# Mutating an antibody Fv against Gp07

The target was Gp07 from Loessnervirus, possibly a single domain of it: MSRFDCKNKLYRNIDGRLILRQWIEQRSGWEYYLRDYGDNQWYRAGNQLHCEFTCNYQAKLIGINLSNTGL

The starting binder was an antibody Fv: VH: QVQLQQSGPRLVRPSQTLSLTCAISGDSVSGSISLWSWIRQSPSRGLEWLGRTFFLNGWRDDYAVSVKSRITVNPDTSRNQFTLQLNSVTPEDTALYYCAREVFSPRSLIFSLDYWGQGTLVTVSS VL: QSALTQPASVSGSPGQSITISCTGTSSNIGRFNGVSWYQQHPDKAPKVLLYEVSKRPSGVSSRFSGSKSGNTASLTISGLQAEDQADYHCSSDTDDDKVVFGGGTKLTVL

Co-folded model of the target and the binder:
Amino acid sequence: MSRFDCKNKLYRNIDGRLILRQWIEQRSGWEYYLRDYGDNQWYRAGNQLHCEFTCNYQAKLIGINLSNTGL
Amino acid sequence: QVQLQQSGPRLVRPSQTLSLTCAISGDSVSGSISLWSWIRQSPSRGLEWLGRTFFLNGWRDDYAVSVKSRITVNPDTSRNQFTLQLNSVTPEDTALYYCAREVFSPRSLIFSLDYWGQGTLVTVSS
Amino acid sequence: QSALTQPASVSGSPGQSITISCTGTSSNIGRFNGVSWYQQHPDKAPKVLLYEVSKRPSGVSSRFSGSKSGNTASLTISGLQAEDQADYHCSSDTDDDKVVFGGGTKLTVL
Repeated sequence: MSRFDCKNKLYRNIDGRLILRQWIEQRSGWEYYLRDYGDNQWYRAGNQLHCEFTCNYQAKLIGINLSNTGL
Repeated sequence: QVQLQQSGPRLVRPSQTLSLTCAISGDSVSGSISLWSWIRQSPSRGLEWLGRTFFLNGWRDDYAVSVKSRITVNPDTSRNQFTLQLNSVTPEDTALYYCAREVFSPRSLIFSLDYWGQGTLVTVSS
Repeated sequence: QSALTQPASVSGSPGQSITISCTGTSSNIGRFNGVSWYQQHPDKAPKVLLYEVSKRPSGVSSRFSGSKSGNTASLTISGLQAEDQADYHCSSDTDDDKVVFGGGTKLTVL
């Protein structure tokens, strides 16, 4: 199991991009998605380790409900 | 300015352990966005990433499947360096060995190898 | 066998543009923006030329550009110069948290 718990979080990166991290139970792993400002689609862009480093480094956490992400 | 300085023996006998050291200046081996990697280069295989050590809520490592049973990468915080140990070497381990800094880019969610050591040619022969 | 496929060699004349390809899979190039290019002159360590597909570190000429489409990344060198003669290596982040390299491409400037 991961040494830290960073489940289902929505972040805004320092350059204004939205970052969504999701724990995917059927794979026992993380999926990582980006969305540029003005885009209406998410795309997968990260691996497990990218997610762990992002969680440790700390992009700005924002309180957007996950239901608004389309995922 | 980050600099990586390599040291270690250039000749190793078959079945013995290859050991190399990479001293770091301008960064900390325990830095929060840095990972410390070893890469080797041979004419037959080109560049081959071997593994890394890094600090993320404790020390961790990742190793290439091809060497996982024989490799150890160790940090040394007191000397600000990291080492490669490759056990049970054969002539196929003859290569030019590099250490490198792997940096996480939090804005881009990527790793990249931005600083490399000078390289150490290690020959494995009797 | 390298995880990423590059042509073994390419050549061009001064002033021309050339492109070096780097083909992987949906588990590396096709999925991640962690795609980098390294320039290596003879008897020297590799030096990062591009990262994140197309970004240039400070001090790298705008003659070097990068792109990717599907599972293939490309390095383009415009205005080819004699000092561009070197080996060029691509790399990618992977699904299993590792790094893989291409086999390298020798660029000859004629």

Binder residues carry H: or L: for the heavy or light chain and are numbered sequentially along each chain. Target residues have no prefix. All structures were computer models, and the effects on binding were predicted from them, not measured.

The site centered on a helical stretch of Gp07 from Q48 to Y57 and the loop just before it. The heavy chain gathered hydrophobic side chains around L49 and F53, while the light chain met the loop at G46 and N47. Both chains reached H50. Each trial mutated the best design so far, called the template.

## Trial 1: H:F111T/L:D97Y

The binder bearing H:F111T/L:D97Y was predicted to engage Gp07 far less tightly than the template. H:F111 had rested against L49, H50 and F53, and L:D97 had hydrogen-bonded to the backbone of Q48 and L49. The mutant could not be placed reliably, and either loss could have been responsible.

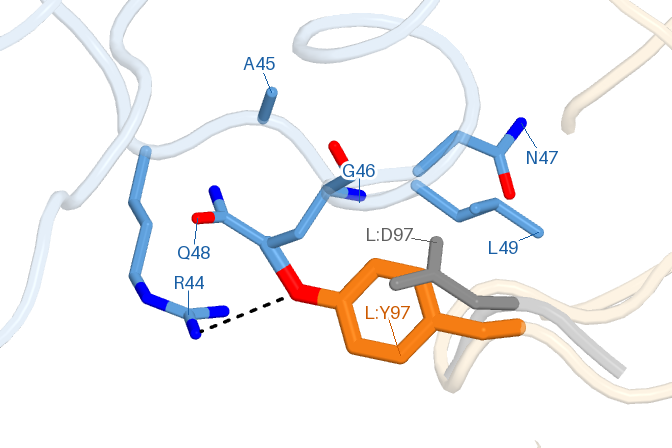
L:D97Y near target N47, Q48 and L49, with the old binder overlaid on the new pose, the old side chain gray, the new one orange and the target blue. Here and below, any dashes link polar atoms that lie close in one sampled model; the description keeps to bonds found in a majority of the models.

## Trial 2: H:I33L

With H:I33L, predicted binding held about level. Both isomers lay against Y57 from CDR-H1, so moving the side chain's branch point seemed to matter little here. The template was kept.

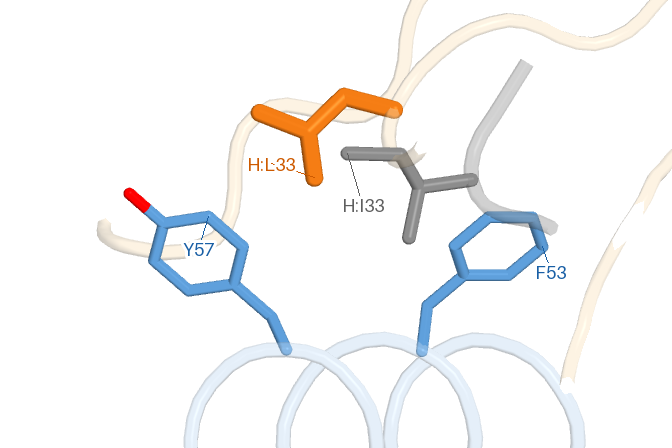
H:I33L beside target F53 and Y57.

## Trial 3: H:L35I

Modeled next was H:L35I, which appeared to impair binding. The leucine had contacted F53, and the isoleucine variant had no dependable pose. Branching closer to the backbone may have fitted poorly beside that ring.

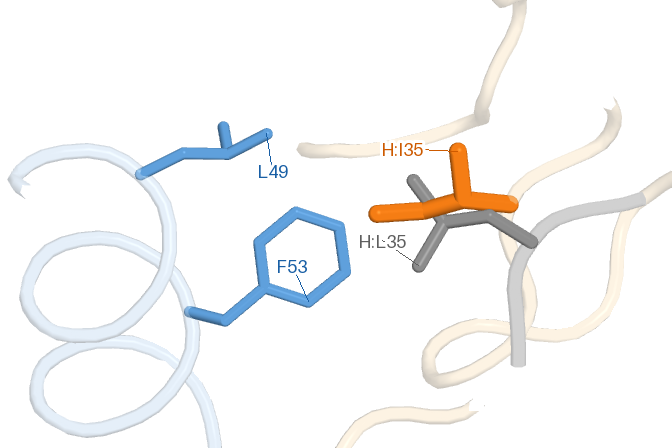
H:L35I with target L49 and F53.

## Trial 4: L:N33M

The binder carrying L:N33M underperformed the template in predicted binding. L:N33 in CDR-L1 had made no consistent contact with Gp07, and the mutant's placement was uncertain, so the contacts did not explain the decline.

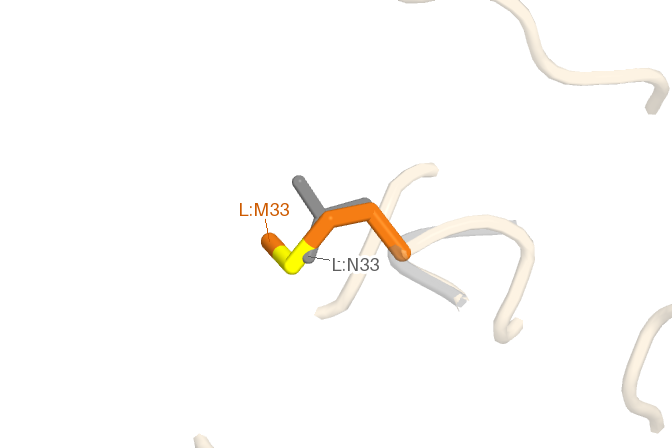
L:N33M, with the old binder overlaid on the new pose and no target residue close enough to draw.

## Trial 5: H:L56G/L:D97Q

There was reason to expect weaker binding from H:L56G/L:D97Q. H:L56 had spanned E52, F53 and N56, a surface glycine has no side chain to cover. Glutamine lengthened and neutralized the aspartate that had held the backbone of Q48 and L49. No trustworthy pose emerged, and the two effects could not be separated.

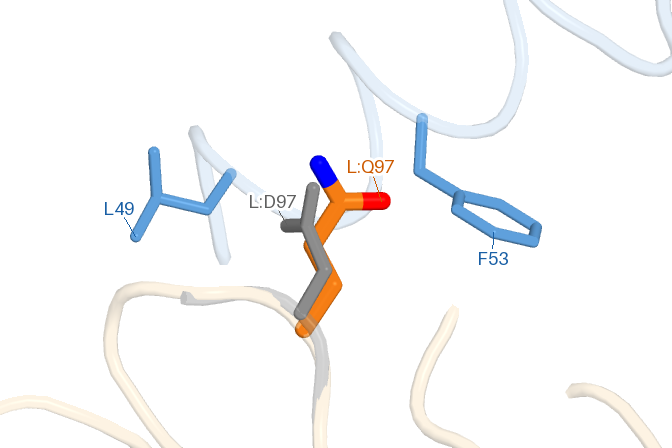
L:D97Q near target L49 and F53, with the old binder overlaid on the new pose.

## Trial 6: H:S32F/H:L109Q

If tested, H:S32F/H:L109Q would be expected to fall far behind the template. H:S32 had only grazed F53 and N56, whereas H:L109 had nestled against Y32, L34 and T54, its backbone bonded to H50. Added bulk or lost hydrophobic contact might have been the cause, but the new pose was unresolved.

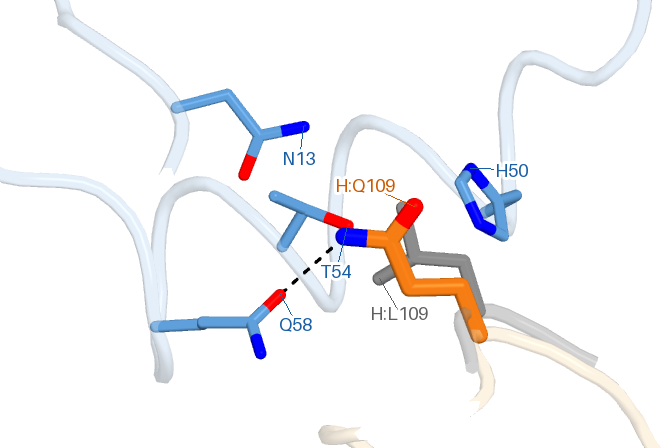
H:L109Q among target N13, H50, T54 and Q58, with the binders superimposed.

## Trial 7: H:L109R/L:D93E

The Fv with H:L109R/L:D93E was computed to hold Gp07 less tightly than the template. A long, positive side chain replaced the leucine beside Y32 and L34, and the acid that had hydrogen-bonded to H50 grew by one carbon. With two changes and an uncertain pose, neither could be blamed individually.

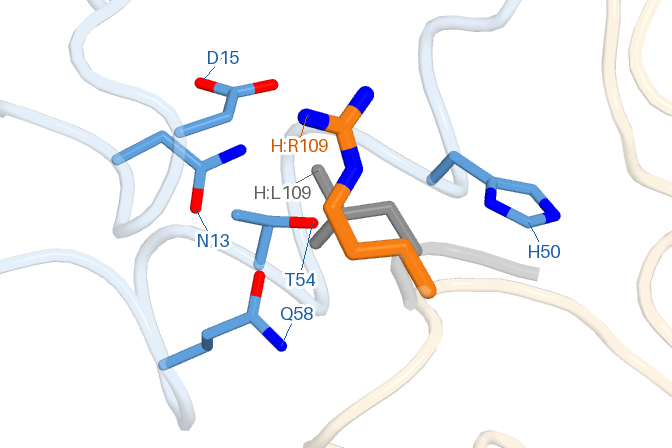
H:L109R near target N13, D15 and H50, with the binders superimposed.

## Trial 8: H:W59E/H:R60N

For H:W59E/H:R60N, predicted binding worsened sharply. H:R60 had touched R3 and formed a salt bridge with E52, which neutral asparagine cannot do. H:W59 had no stable target contact, though it may have supported CDR-H2. The mutant's own contacts could not be established.

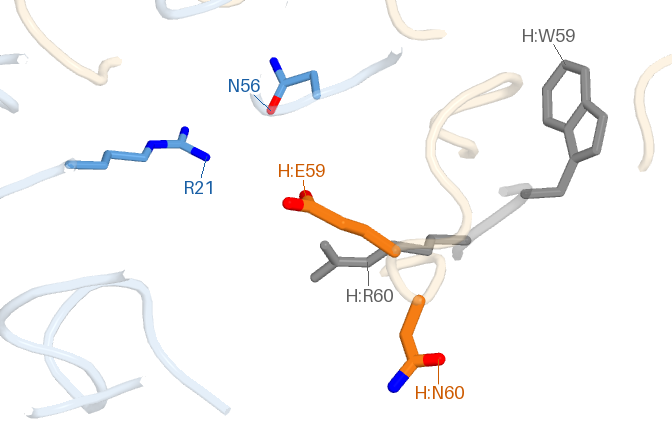
H:W59E/H:R60N with target R21 and N56, the old binder overlaid on the new pose.

## Trial 9: H:F54P/H:L56Y

In the model, H:F54P/H:L56Y appeared to impair binding severely. H:F54 had covered L49 and F53, with H:L56 further along the same helix. Proline removed an aromatic ring and may have distorted CDR-H2, while tyrosine needed more room than leucine. There was no reliable pose against which to check either idea.

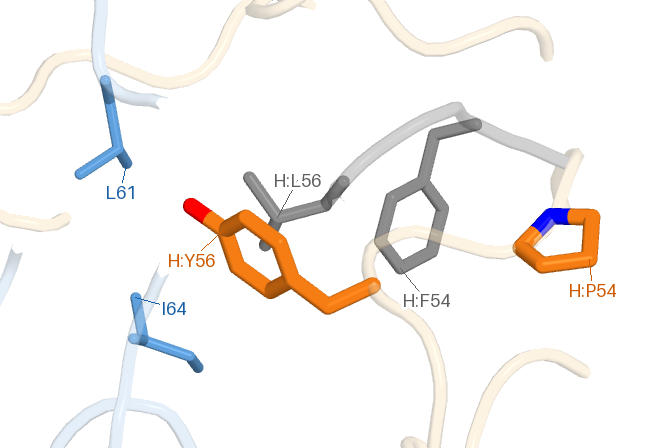
H:F54P/H:L56Y near target L61 and I64, with the binders superimposed.

## Trial 10: H:L109R/H:S112T

Carrying H:L109R/H:S112T, the binder fell short of the template in predicted binding. H:S112 had no regular target contact, and the new complex was poorly defined. Arginine at H:109 had now featured in two setbacks, which cast suspicion on it without isolating it.

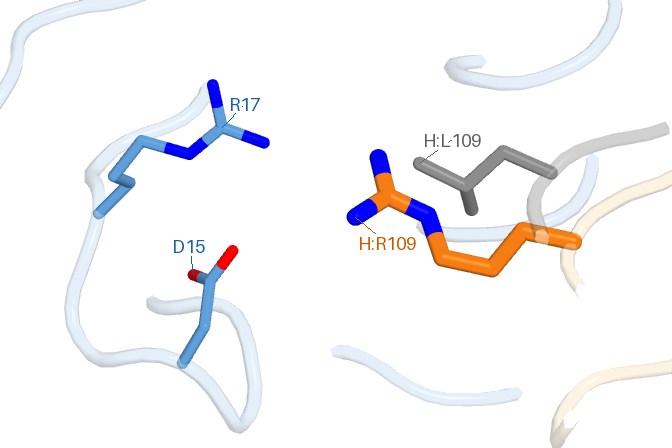
H:L109R near target D15 and R17, with the binders superimposed.

## Trial 11: H:L109G

H:L109G was expected to weaken binding. Glycine removed the side chain that had met Y32, L34 and T54 and offered nothing in its place. Although the resulting pose was doubtful, this single mutation suggested that the position needed a side chain, for contact or to restrain CDR-H3.

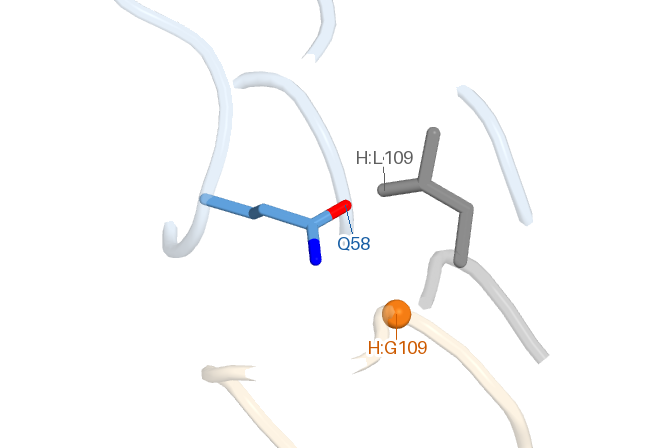
H:L109G with target Q58, the old binder overlaid on the new pose.

## Trial 12: H:L109E/L:F32L

In a test, H:L109E/L:F32L would be predicted to come out ahead of the template. H:E109 traded the leucine's hydrophobic contacts for a salt bridge with R17. L:L32 touched only G46, where phenylalanine had also reached A45, N47 and H50.

The pose shifted as well. The backbones of H:S105 and H:S108 gained hydrogen bonds to H50, and L:D93 gained one to N47. L:R31 lost its salt bridge with E31 but also moved away from the like charge of R44. The new polar contacts may have outweighed the lost packing, though neither mutation could take sole credit. Both entered the template.

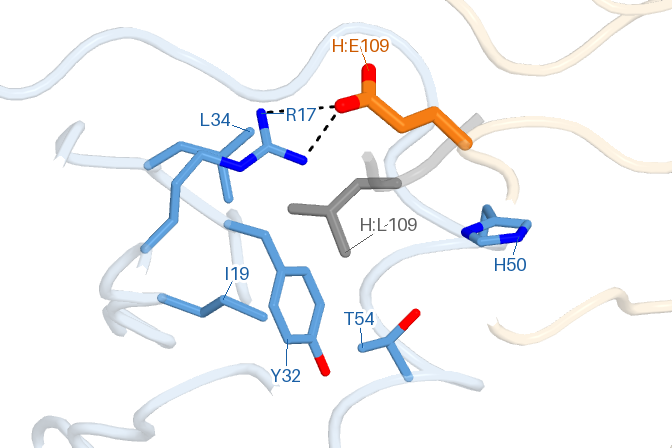
H:L109E among target R17, Y32, L34 and T54.

## Trial 13: H:I33L

On this template, the binder bearing H:I33L was predicted to engage Gp07 less tightly. Isoleucine had merely brushed F53, and leucine reached Y57. However, the salt bridge to R17 and both serine backbone bonds to H50 disappeared, plausibly costing more than the new contact gave. The mutation was not kept.

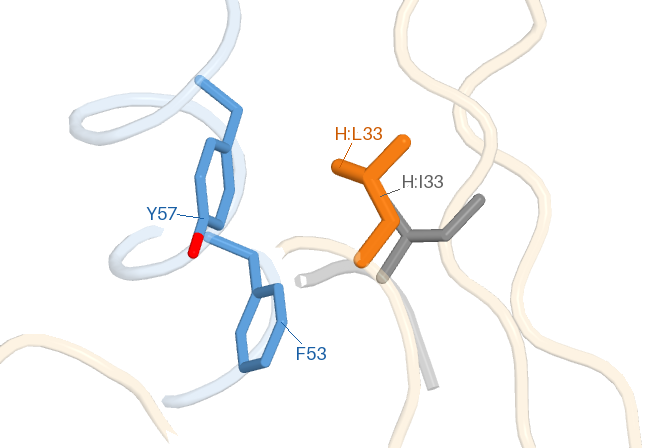
H:I33L with target F53 and Y57.

## Trial 14: H:I33L/H:S112H

With H:I33L/H:S112H, computed binding improved. H:L33 again met Y57, and the serine bonds to H50 again vanished, along with the contact between H:F104 and H50. This time H:R52 settled against L49, and H:E109 gained a hydrogen bond to N13 and a backbone bond to H50.

Only H:S112H distinguished this variant from the previous one, so the histidine made the difference, at least alongside H:L33. Like the serine, it made no lasting target contact, which suggested an indirect effect on the shape of CDR-H3. Both mutations were carried forward.

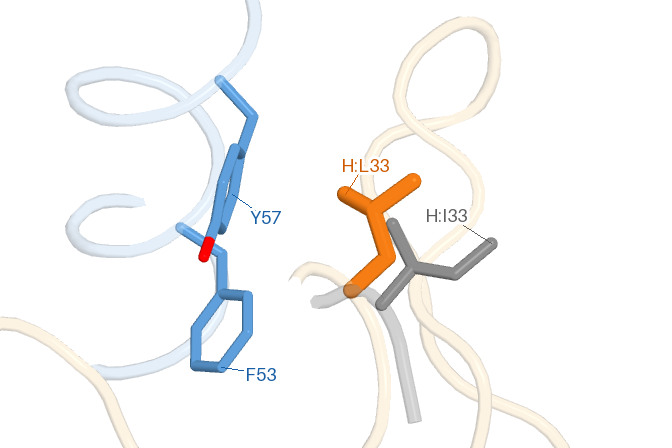
H:I33L, from the double mutant, beside target F53 and Y57.

## Trial 15: L:D93E

There was reason to expect much stronger binding from L:D93E. Aspartate had leaned on H50 while hydrogen-bonding to N47, whereas glutamate both touched H50 and bonded to it. L:D97 gained a bond to the H50 backbone, H:F104 reached Y57, and H:P106 met Q58. The backbone bond from H:E109 to H50 was lost, as was the packing of L:D97 against Q48.

The extra carbon probably let the carboxylate reach H50 comfortably in this pose. The same mutation had been part of a losing pair in trial 7, where its partner or the earlier pose may have masked any benefit. Here it joined the template.

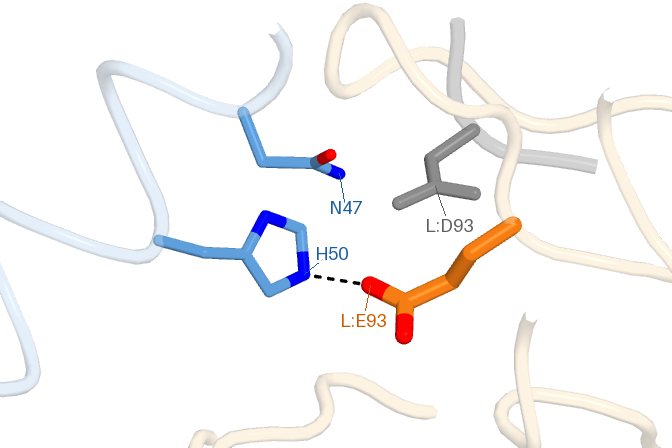
L:D93E beside target N47 and H50.

## Trial 16: H:S32F/H:L35D

If tested, H:S32F/H:L35D would be expected to trail the template by a wide margin. H:S32 had by now lain against Y57, and H:L35 against F53. A charge beside that hydrophobic ring would likely be costly, and phenylalanine may have crowded the helix. The mutant had no convincing pose and was dropped.

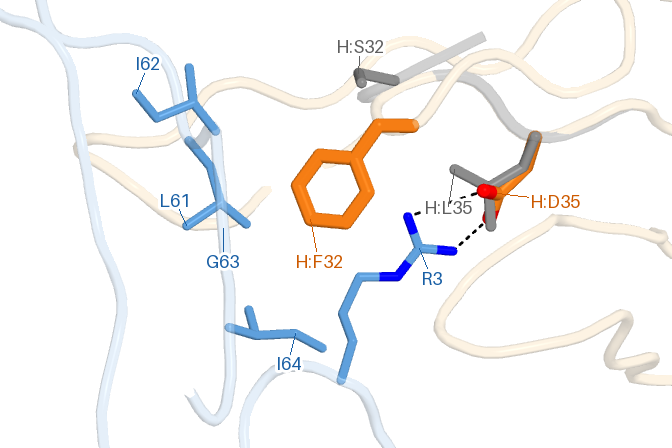
H:S32F/H:L35D near target R3, L61 and I64, with the binders superimposed.

## Trial 17: L:D95L

When modeled, L:D95L appeared to impair binding. L:D95 had shared a backbone-to-backbone hydrogen bond with N47, but leucine only skimmed G46 and N47. The aspartate may have helped hold CDR-L3 in the shape that bond required. The template stayed unchanged.

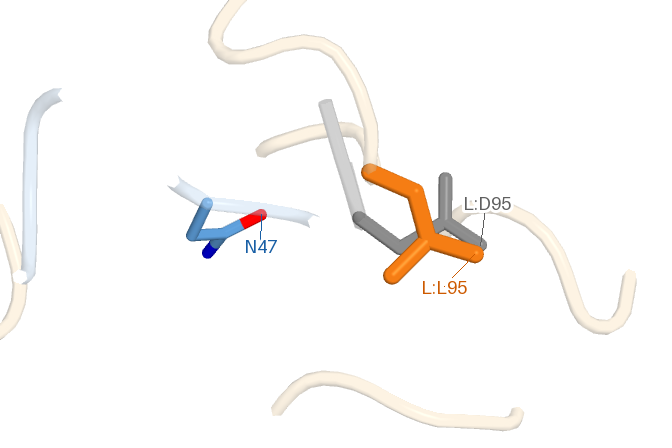
L:D95L beside target N47.

## The final design and what Gp07 wants

The best design came from trial 15, carried H:I33L/H:L109E/H:S112H/L:F32L/L:D93E, and was predicted to bind far better than the start: VH: QVQLQQSGPRLVRPSQTLSLTCAISGDSVSGSLSLWSWIRQSPSRGLEWLGRTFFLNGWRDDYAVSVKSRITVNPDTSRNQFTLQLNSVTPEDTALYYCAREVFSPRSEIFHLDYWGQGTLVTVSS VL: QSALTQPASVSGSPGQSITISCTGTSSNIGRLNGVSWYQQHPDKAPKVLLYEVSKRPSGVSSRFSGSKSGNTASLTISGLQAEDQADYHCSSETDDDKVVFGGGTKLTVL

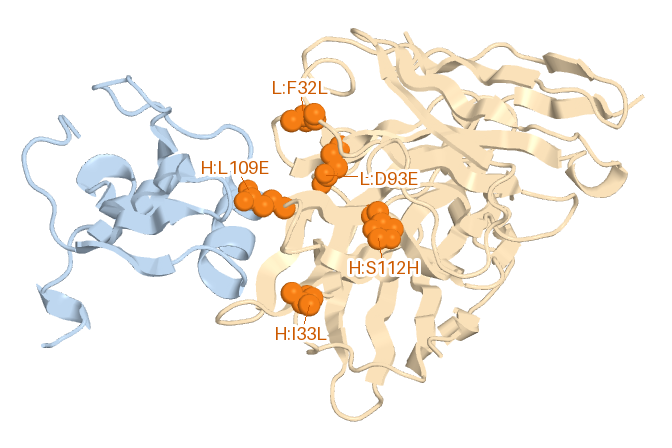
The final complex, with Gp07 pale blue, the binder pale orange and the mutated side chains as orange spheres.

The predictions favored a hydrophobic cover for the target helix. In the confidently modeled final interface, H:F54 and H:F111 lay over L49 and F53, H:L35 met F53, H:L33 met Y57, and H:L56 and H:F104 touched both of those rings.

Around that core, they favored polar side chains of suitable charge and reach: arginine at H:60 for E52, glutamate at H:109 for N13 and Q58, glutamate at L:93 for H50, and aspartate at L:97 for the backbone from Q48 to H50. The backbones of L:T94 and L:D95 held N47, and histidine at H:112 seemed to help indirectly.

The predictions argued against isoleucine at H:35, glycine at H:109, methionine at L:33 and leucine at L:95. Paired mutations also cautioned against stripping the core aromatics, adding bulk at H:32, putting a charge at H:35, or using arginine or glutamine at H:109. Context mattered too: H:I33L was neutral on one template, harmful on the next and part of a gain alongside H:S112H, so a mutation is worth reassessing whenever its surroundings change.